A lone tryptophan sits among the tyrosines, methionines and acidic residues of a mostly helical site on the potential acrAB operon repressor from Bacillota, the target of this nanobody. All structures here are computed rather than measured, so every effect on binding should be read as a prediction.

Target sequence: MGNRKEEILIVALHLFARDGYEAVSVSQIAGELDMTKGALYRHYKSKRDIFDSIVKRMEQQDGEQASDYDMPEDEKESMPEEYEDISLDDFVEYSKSMFEYWTEDDFASSFRKMLTIEQFRSEEMQNLYQQYLVSGPAEYVKELFKNMKMNHPEENAVKFYANMFFYYSLYDGAANKTKAKSQFEQMLDRIVEEMKKYEL

Starting nanobody: EVQLVESGGGLVQPGGSLTLSCAASGSIDSVLLRAWYRQAPGKKRELVAGILGLGITFYMDSVKGRFTISRDNAKNSVYLQMNSLRAEDTAVYYCAARLYGFGFSLLYWGQGTLVTVSS

A model of the two together, with the target as the first chain:
């Protein structure tokens, strides 16, 4: 993605995350960059093209930010039993990194906020919000716990992920972001210790 | 849990066309990505095409313009339309579904369907 094309994408994402998709105009996006609408249109065909590019960029950025563990590569294979190699402790550290990413990374946090605003606008947007932030992650944790052979994997997955999901909102409203993050991590550690003690 | 069933493989002549189907059941509403992979004998499994929740598609370079991925949400199915087939497209084709793919791959796989392109 070219430098100017990237700048347009980031500015648009920030505006969508603040005001919602419908309230933002191409003129407003162009104005933030001191460029004309015509200059912007040389890079993107429409406001919708910008939005679609944000979603595509988010899917691509996952590999760059979190590592290439699930990316297809010449030497890498995806296997049905792949997640059996992941310990609970490793997953806890991964989850703390994911919380930081979704709350503190400029692109990822803005994307999360945009989806939060847009979820009520259409069934497609509601589904996308669910896939990224609710049912997708909850099902992911459930399947991971099942493959680790945990007792009560469905219940424990809800406990685990509900902690992350709740703290996204607390973090967003917190005056002290460092404290909110610490509270999340402490609660997650307690949940995991209880899982290890009684239901593992 | 997601279960995937492929169909539509077979023998086809170079330049021919074939449509693969993949029906999904289970927790499909939670799936972020639906995709097709293929594996030729002696080679690594490779991503062929994918479709995201908003219908955004992507393809490996060698199949762009020849293959089209699509979906039917009412049937929980994805399709791969393969046109202008070449001998190099011969492989077992697998459909896959990925949940929340941030740094880890929880991929559900179908059993595979063989596509053979030969005279």
């Amino acid at each position: 993605m070219g430098n100017r094309k990237e700048e347009i994408l980031i500015v648009a994402l920030h505006l969508f995350a603040r005001d919602g998709y419908e309230a933002v105009s191409v003129s407003q996006i162009a104005g933030e960059l001191d460029m004309t609408k015509g200059a912007l249109y040389r890079h993107y065909k429409s406001k919708r093209d910008i939005f679609d590019s944000i979603v595509k960029r988010m899917e691509q950025q996952d590999g760059e930010q979190a590592s290439d563990y699930d990316m297809p590569e010449d030497e890498k294979e995806s296997m049905p039993e792949e997640y059996e190699d992941i310990s609970l402790d490793d997953f806890v550290e991964y989850s703390k990194s994911m919380f930081e990413y979704w709350t503190e990374d400029d692109f990822a946090s803005s994307f999360r906020k945009m989806l939060t605003i847009e979820q009520f606008r259409s069934e497609e947007m509601q589904n996308l919000y669910q896939q990224y932030l609710v049912s997708g992650p909850a099902e992911y944790v459930k399947e991971l716990f099942k493959n680790m052979k945990m007792n009560h994997p469905e219940e424990n997955a809800v406990k685990f992920y509900a902690n992350m999901f709740f703290y996204y909102s607390l973090y967003d409203g917190a005056a002290n972001k460092t404290k909110a993050k610490s509270q999340f991590e402490q609660m997650l550690d307690r949940i995991v210790e209880e899982m290890k003690k009684y239901e593992l | 849990e997601v279960q995937l069933v492929e169909s539509g493989g077979g023998l086809v002549q170079p330049g021919g066309s074939l449509t693969l189907s993949c029906a999904a059941s289970g927790s499909i509403d939670s799936v972020l990505l639906r995709a097709w992979y293929r594996q030729a004998p002696g080679k690594k499994r490779e991503l062929v095409a994918g479709i995201l929740g908003l219908g955004i598609t992507f393809y490996m370079d060698s199949v762009k313009g020849r293959f089209t991925i699509s979906r039917d949400n009412a049937k929980n199915s994805v399709y791969l339309q393969m046109n202008s087939l070449r001998a190099e497209d011969t492989a077992v084709y697998y459909c896959a579904a990925r949940l929340y793919g941030f740094g880890f791959s929880l991929l559900y796989w179908g059993q595979g369907t063989l596509v053979t392109v030969s005279s």

Numbering runs sequentially along each chain, not by an antibody scheme. Every change is in the nanobody, and each mutant is compared with the parent sequence, the best design up to that point.

The first mutant combines Arg98His and Gly103Glu in CDR3. Arg98 has no steady partner, while the Gly103 backbone hydrogen-bonds to target Tyr94. The pair is predicted to bind far worse, and no reliable placement emerges. A glutamate may be hard to fit where glycine lies against the target, though either change could contribute.

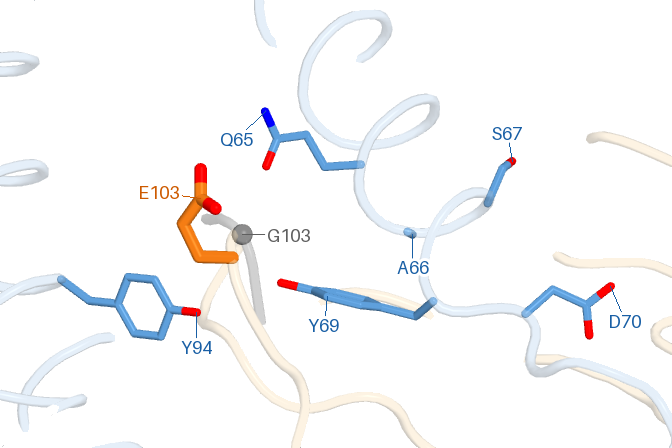
Gly103Glu near target Asp70 and Tyr94, with the old residue gray, the new one orange and target residues blue. The close-ups each come from a single predicted structure, whose polar contacts are dashed; a bond that most other predictions lack is treated as absent in the text.

Arg98His alone replaces that same unengaged arginine. Predicted binding is worse, though less so than for the pair, suggesting that Gly103Glu adds its own harm. His98 finds no partner either, and binder Phe104 loses contact with target Tyr140, so the arginine may help shape the loop.

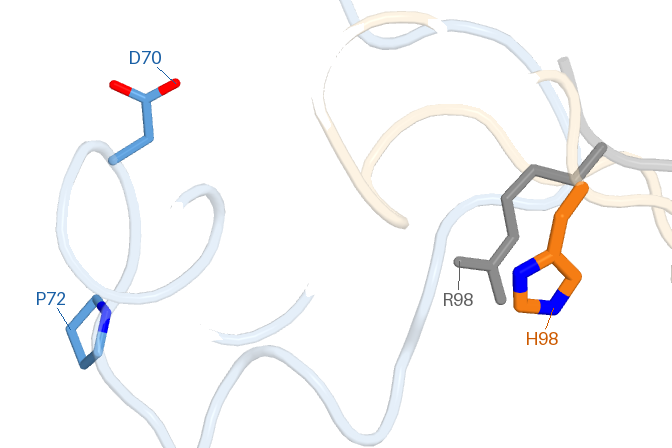
Arg98His with target Asp70 and Pro72.

Gly103Ala, Leu106Glu and Tyr108Ser come together in CDR3. Gly103 bonds to target Tyr94, Leu106 rests against target Tyr83, Tyr140 and Glu143, and Tyr108 hydrogen-bonds to that glutamate. This mutant is predicted to bind far worse and cannot be placed with confidence. Putting an acid beside target Glu143 is one plausible cause, but the three changes are not separated.

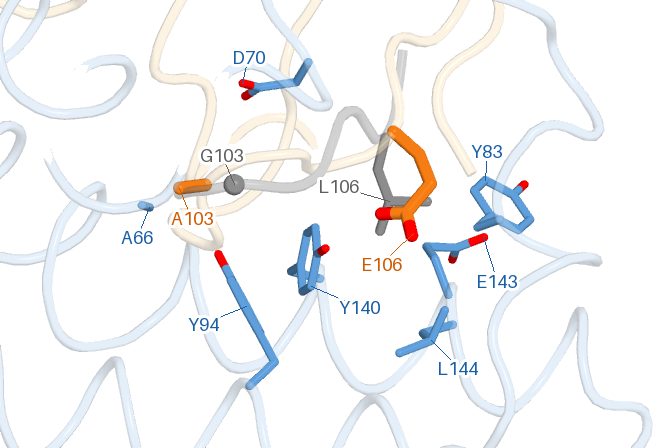
Gly103Ala and Leu106Glu, laid onto the parent pose, with target Tyr83, Tyr94, Tyr140 and Glu143.

Val31Ser in CDR1 is paired with Leu99Arg in CDR3. Val31 bonds through its backbone to target Gln131, and Leu99 lies against target Glu139 and Tyr140. Far worse binding is predicted, with no dependable pose. Both changes trade a hydrophobic side chain for a polar one, and arginine may cover the tyrosine ring poorly.

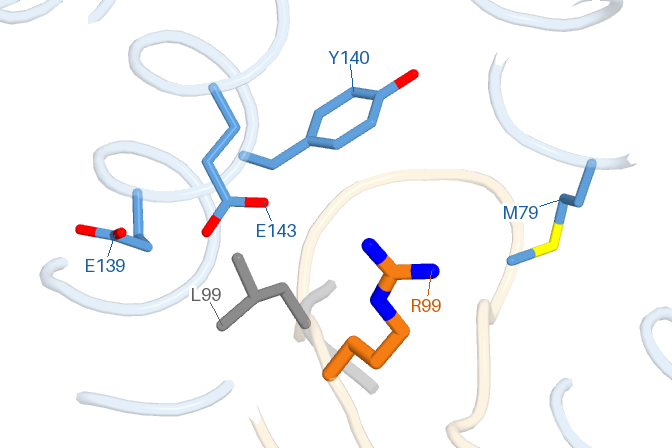
Leu99Arg with target Glu139, Tyr140 and Glu143.

Tyr100Val shrinks a CDR3 residue that touches target Trp102. On its own, this change makes predicted binding far worse and leaves the complex uncertain. Valine is probably too short to reach the surface that the ring covers.

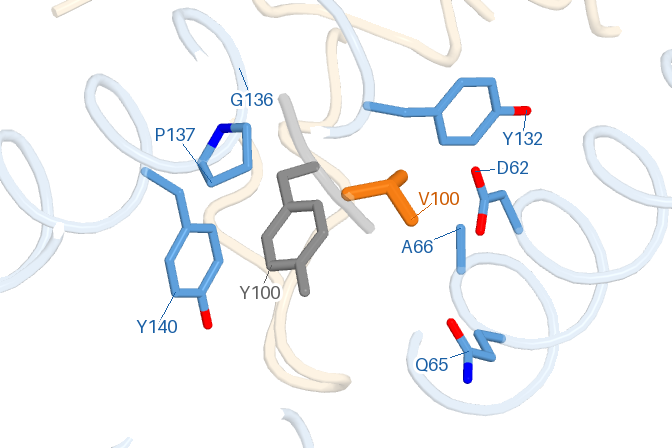
Tyr100Val with target Asp62, Tyr132 and Tyr140.

Ser30Ala removes a hydroxyl in CDR1, where the serine meets target Ser135. The mutant is predicted to bind better and becomes the parent sequence. Ala30 keeps that contact and also touches target Glu139. A methyl group may be easier to bury here than a hydroxyl, which must give up its water.

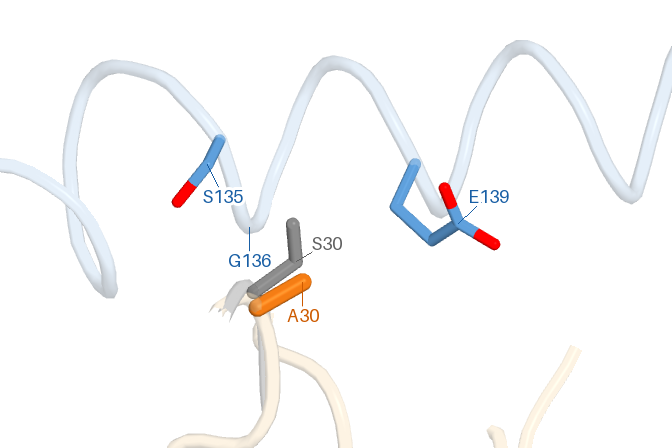
Ser30Ala with target Ser135, Gly136 and Glu139.

Val31Ile enlarges the neighboring residue, whose backbone bonds to target Gln131. The prediction is for worse binding. The hydrogen bond survives, so the contacts do not explain the loss.

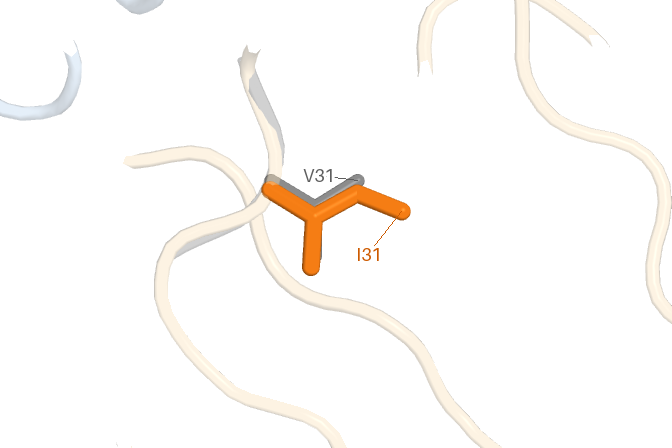
Val31Ile, with no target residue close enough to be drawn.

Tyr100Arg and Phe102Ile replace two CDR3 rings. In the current parent, Tyr100 touches target Asp62, Trp102 and Tyr132, while Phe102 occupies a largely hydrophobic pocket that includes target Phe91, Met98, Val141, Tyr161 and Met164. Together they are predicted to bind better, and both changes are kept. Arg100 retains the tyrosine's partners and adds a salt bridge to Asp62, apparently supplying both a useful charge and the reach that valine lacks. Ile102 stays in the pocket and makes a backbone hydrogen bond to target Trp102. Elsewhere, binder Phe104 gains a backbone bond to target Tyr94, and binder Leu54 loses target Leu128. Neither change can be credited alone.

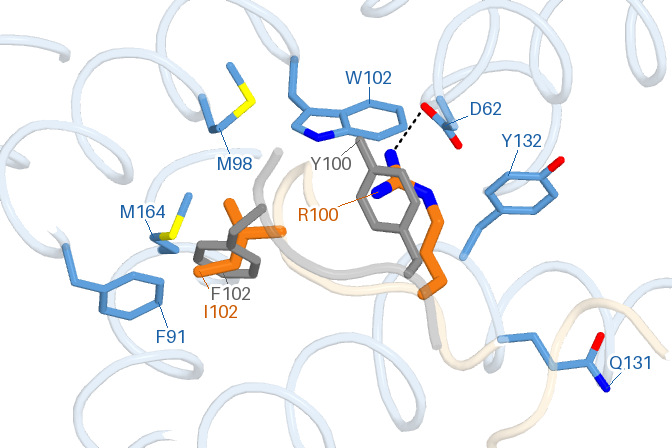
Tyr100Arg and Phe102Ile with target Asp62, Phe91, Met98, Trp102 and Tyr132.

Val31Pro returns to the CDR1 residue bonded to target Gln131. This mutant is predicted to bind worse. Pro31 only grazes the glutamine, and the pose shifts: CDR3 gains contacts, but binder Glu1 and Ser27 lose their hydrogen bonds to the patch formed by target Glu139 and Glu143. Proline, rigid and lacking an amide hydrogen, probably distorts the loop.

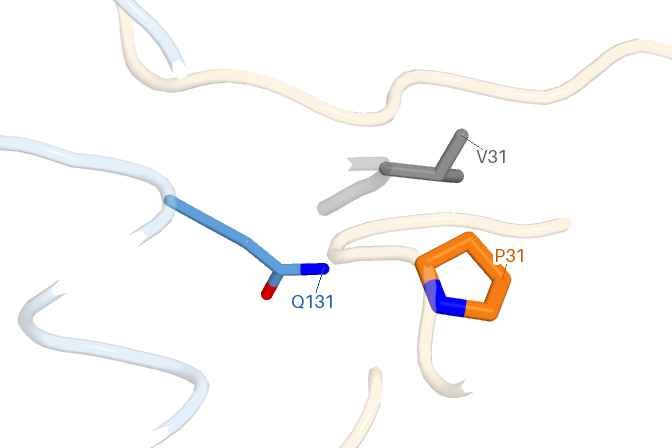
Val31Pro with target Gln131.

Leu54Ile moves a side-chain branch in CDR2, where the leucine contacts target Phe51, Glu124 and Met125 and makes a backbone bond to target Arg48. Better binding is predicted, and the change is carried forward. Ile54 keeps Arg48 and Glu124 but exchanges the other partners for target Leu128, while binder Ala30 loses target Glu139. With hydrophobicity so similar, the gain likely comes from shape.

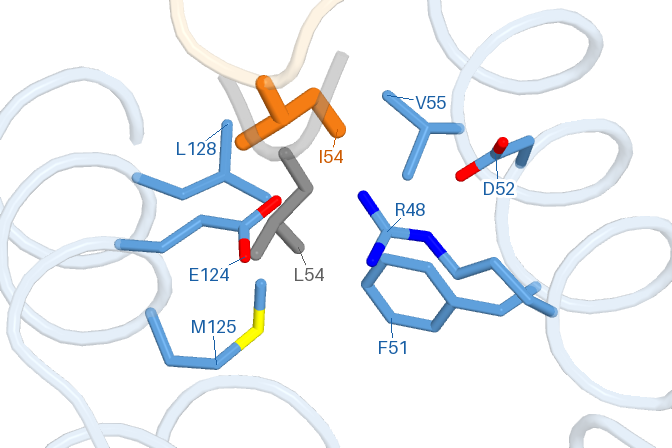
Leu54Ile with target Arg48, Phe51, Glu124, Met125 and Leu128.

Ile56Val trims a CDR2 side chain lying on target Asp52 and Val55. Predicted binding is about the same, so the parent sequence stands. Val56 touches target Asp52 and Lys56, which suggests that either branched residue can cover this surface.

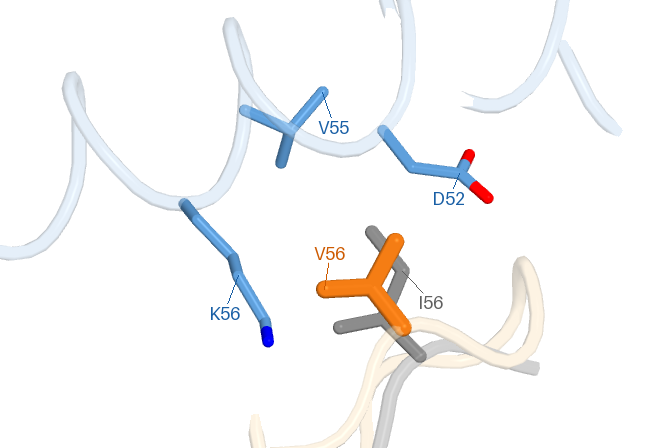
Ile56Val with target Asp52, Val55 and Lys56.

Ser105Leu adds bulk to a CDR3 residue that just brushes target Met79 and Tyr140. It is predicted to bind worse. The leucine finds no lasting contact, and small gains and losses appear elsewhere, including binder Ile102 parting from target Tyr94. The extra hydrophobic surface may simply remain exposed.

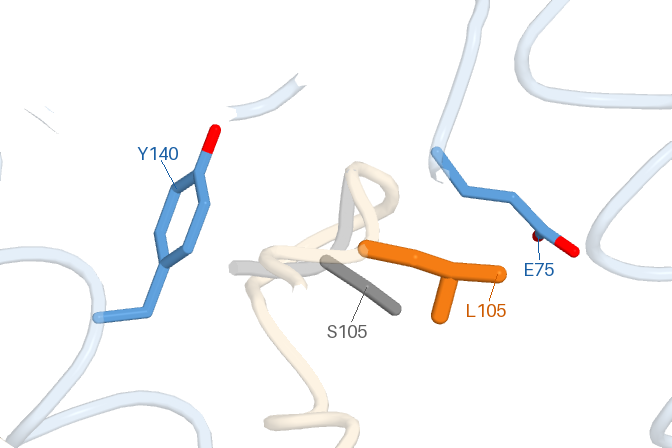
Ser105Leu with target Glu75 and Tyr140.

Leu32Asn puts an amide in CDR1 where leucine nestles against target Gln131 and Tyr132. Binding is computed to be worse. Asn32 keeps Gln131 and hydrogen-bonds to target Glu59, but it leaves Tyr132, and binder Ile54 loses its bond to target Arg48. The new polar contact seemingly fails to repay the lost packing.

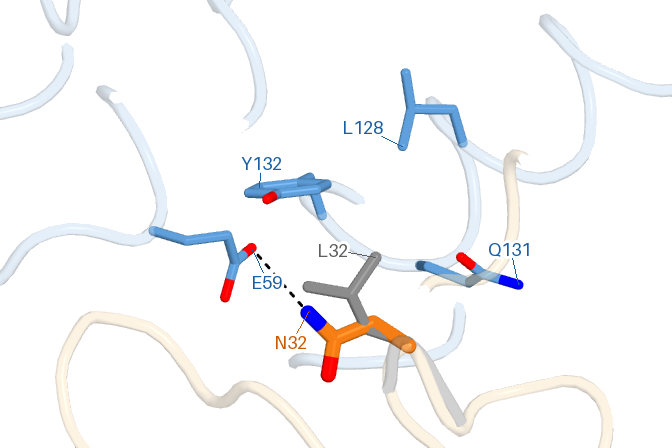
Leu32Asn with target Glu59, Gln131 and Tyr132.

Val31Ile recurs alongside Phe104Gly and Leu107Tyr in CDR3. Val31 bonds to target Gln131, Phe104 leans on target Tyr94 and Tyr140 with a backbone bond to the former, and Leu107 touches target Glu75. The mutant is predicted to bind better, and all three changes are kept. Ile31 and Gly104 preserve the backbone bonds, while Tyr107 only skims target Lys76 and Met79. Binder Ile102 trades target Tyr94 and Ser95 for Val141, and binder Leu106 loses target Met79. Because Val31Ile alone fares worse in an earlier parent, the benefit probably involves CDR3. Glycine may let the loop settle differently, but no mutant isolates it.

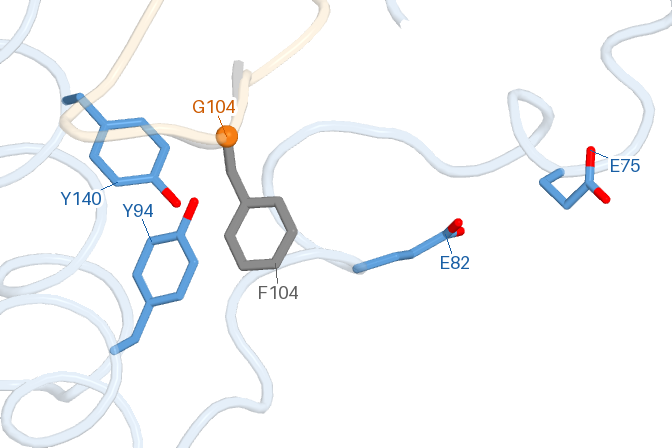
Phe104Gly with target Tyr94 and Tyr140.

Leu33Arg introduces a charge at a CDR1 position with no consistent target contact. The result is worse predicted binding. Arg33 makes only glancing contact with target Glu59, and binder Leu106 regains target Met79. These contacts offer no clear reason, though the leucine may support the nanobody's own structure.

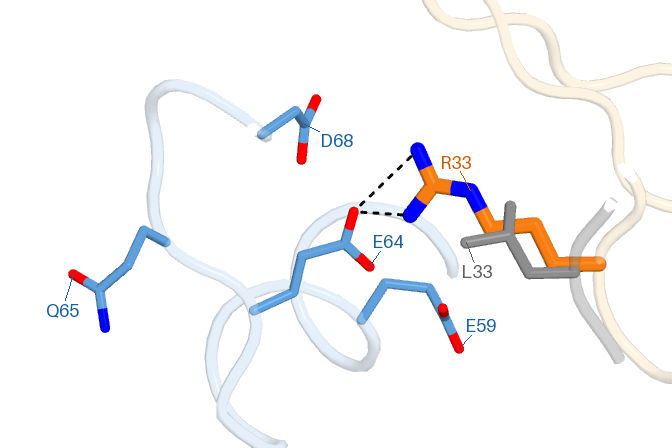
Leu33Arg with target Glu59, Glu64 and Asp68.

The best design carries Ser30Ala, Val31Ile, Leu54Ile, Tyr100Arg, Phe102Ile, Phe104Gly and Leu107Tyr. It is predicted to bind far better than the start, with a confidently modeled interface.

Final nanobody: EVQLVESGGGLVQPGGSLTLSCAASGSIDAILLRAWYRQAPGKKRELVAGILGIGITFYMDSVKGRFTISRDNAKNSVYLQMNSLRAEDTAVYYCAARLRGIGGSLYYWGQGTLVTVSS

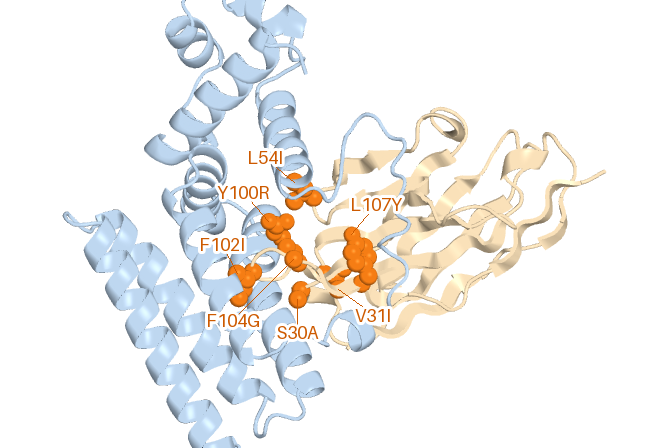
The final complex, with the target pale blue, the nanobody pale orange and the changed side chains as orange spheres.

The predictions favor a binder whose CDR3 fills the pocket around target Phe91, Met98 and Met164 with a hydrophobic residue such as Ile102. They favor a long side chain at binder position 100, where arginine lies along target Trp102 and Tyr132 and pairs with Asp62. Binder Leu99 and Leu106 cover the surface around target Tyr140, glycine at 104 suffices for the backbone bond to target Tyr94, and binder Arg98 forms a salt bridge with target Glu59 in the final model. In the other loops, the preferred side chains are nonpolar: Ala30 against target Ser135, Leu32 against target Tyr132, Ile54 against target Leu128, and isoleucine or valine at 56 against target Asp52.

The predictions disfavor histidine at binder position 98, valine at 100, proline at 31, asparagine at 32, arginine at 33 and leucine at 105. Replacing binder Gly103, or placing a charge at 99 or 106, also looks unfavorable, although that evidence comes only from mutants with several changes.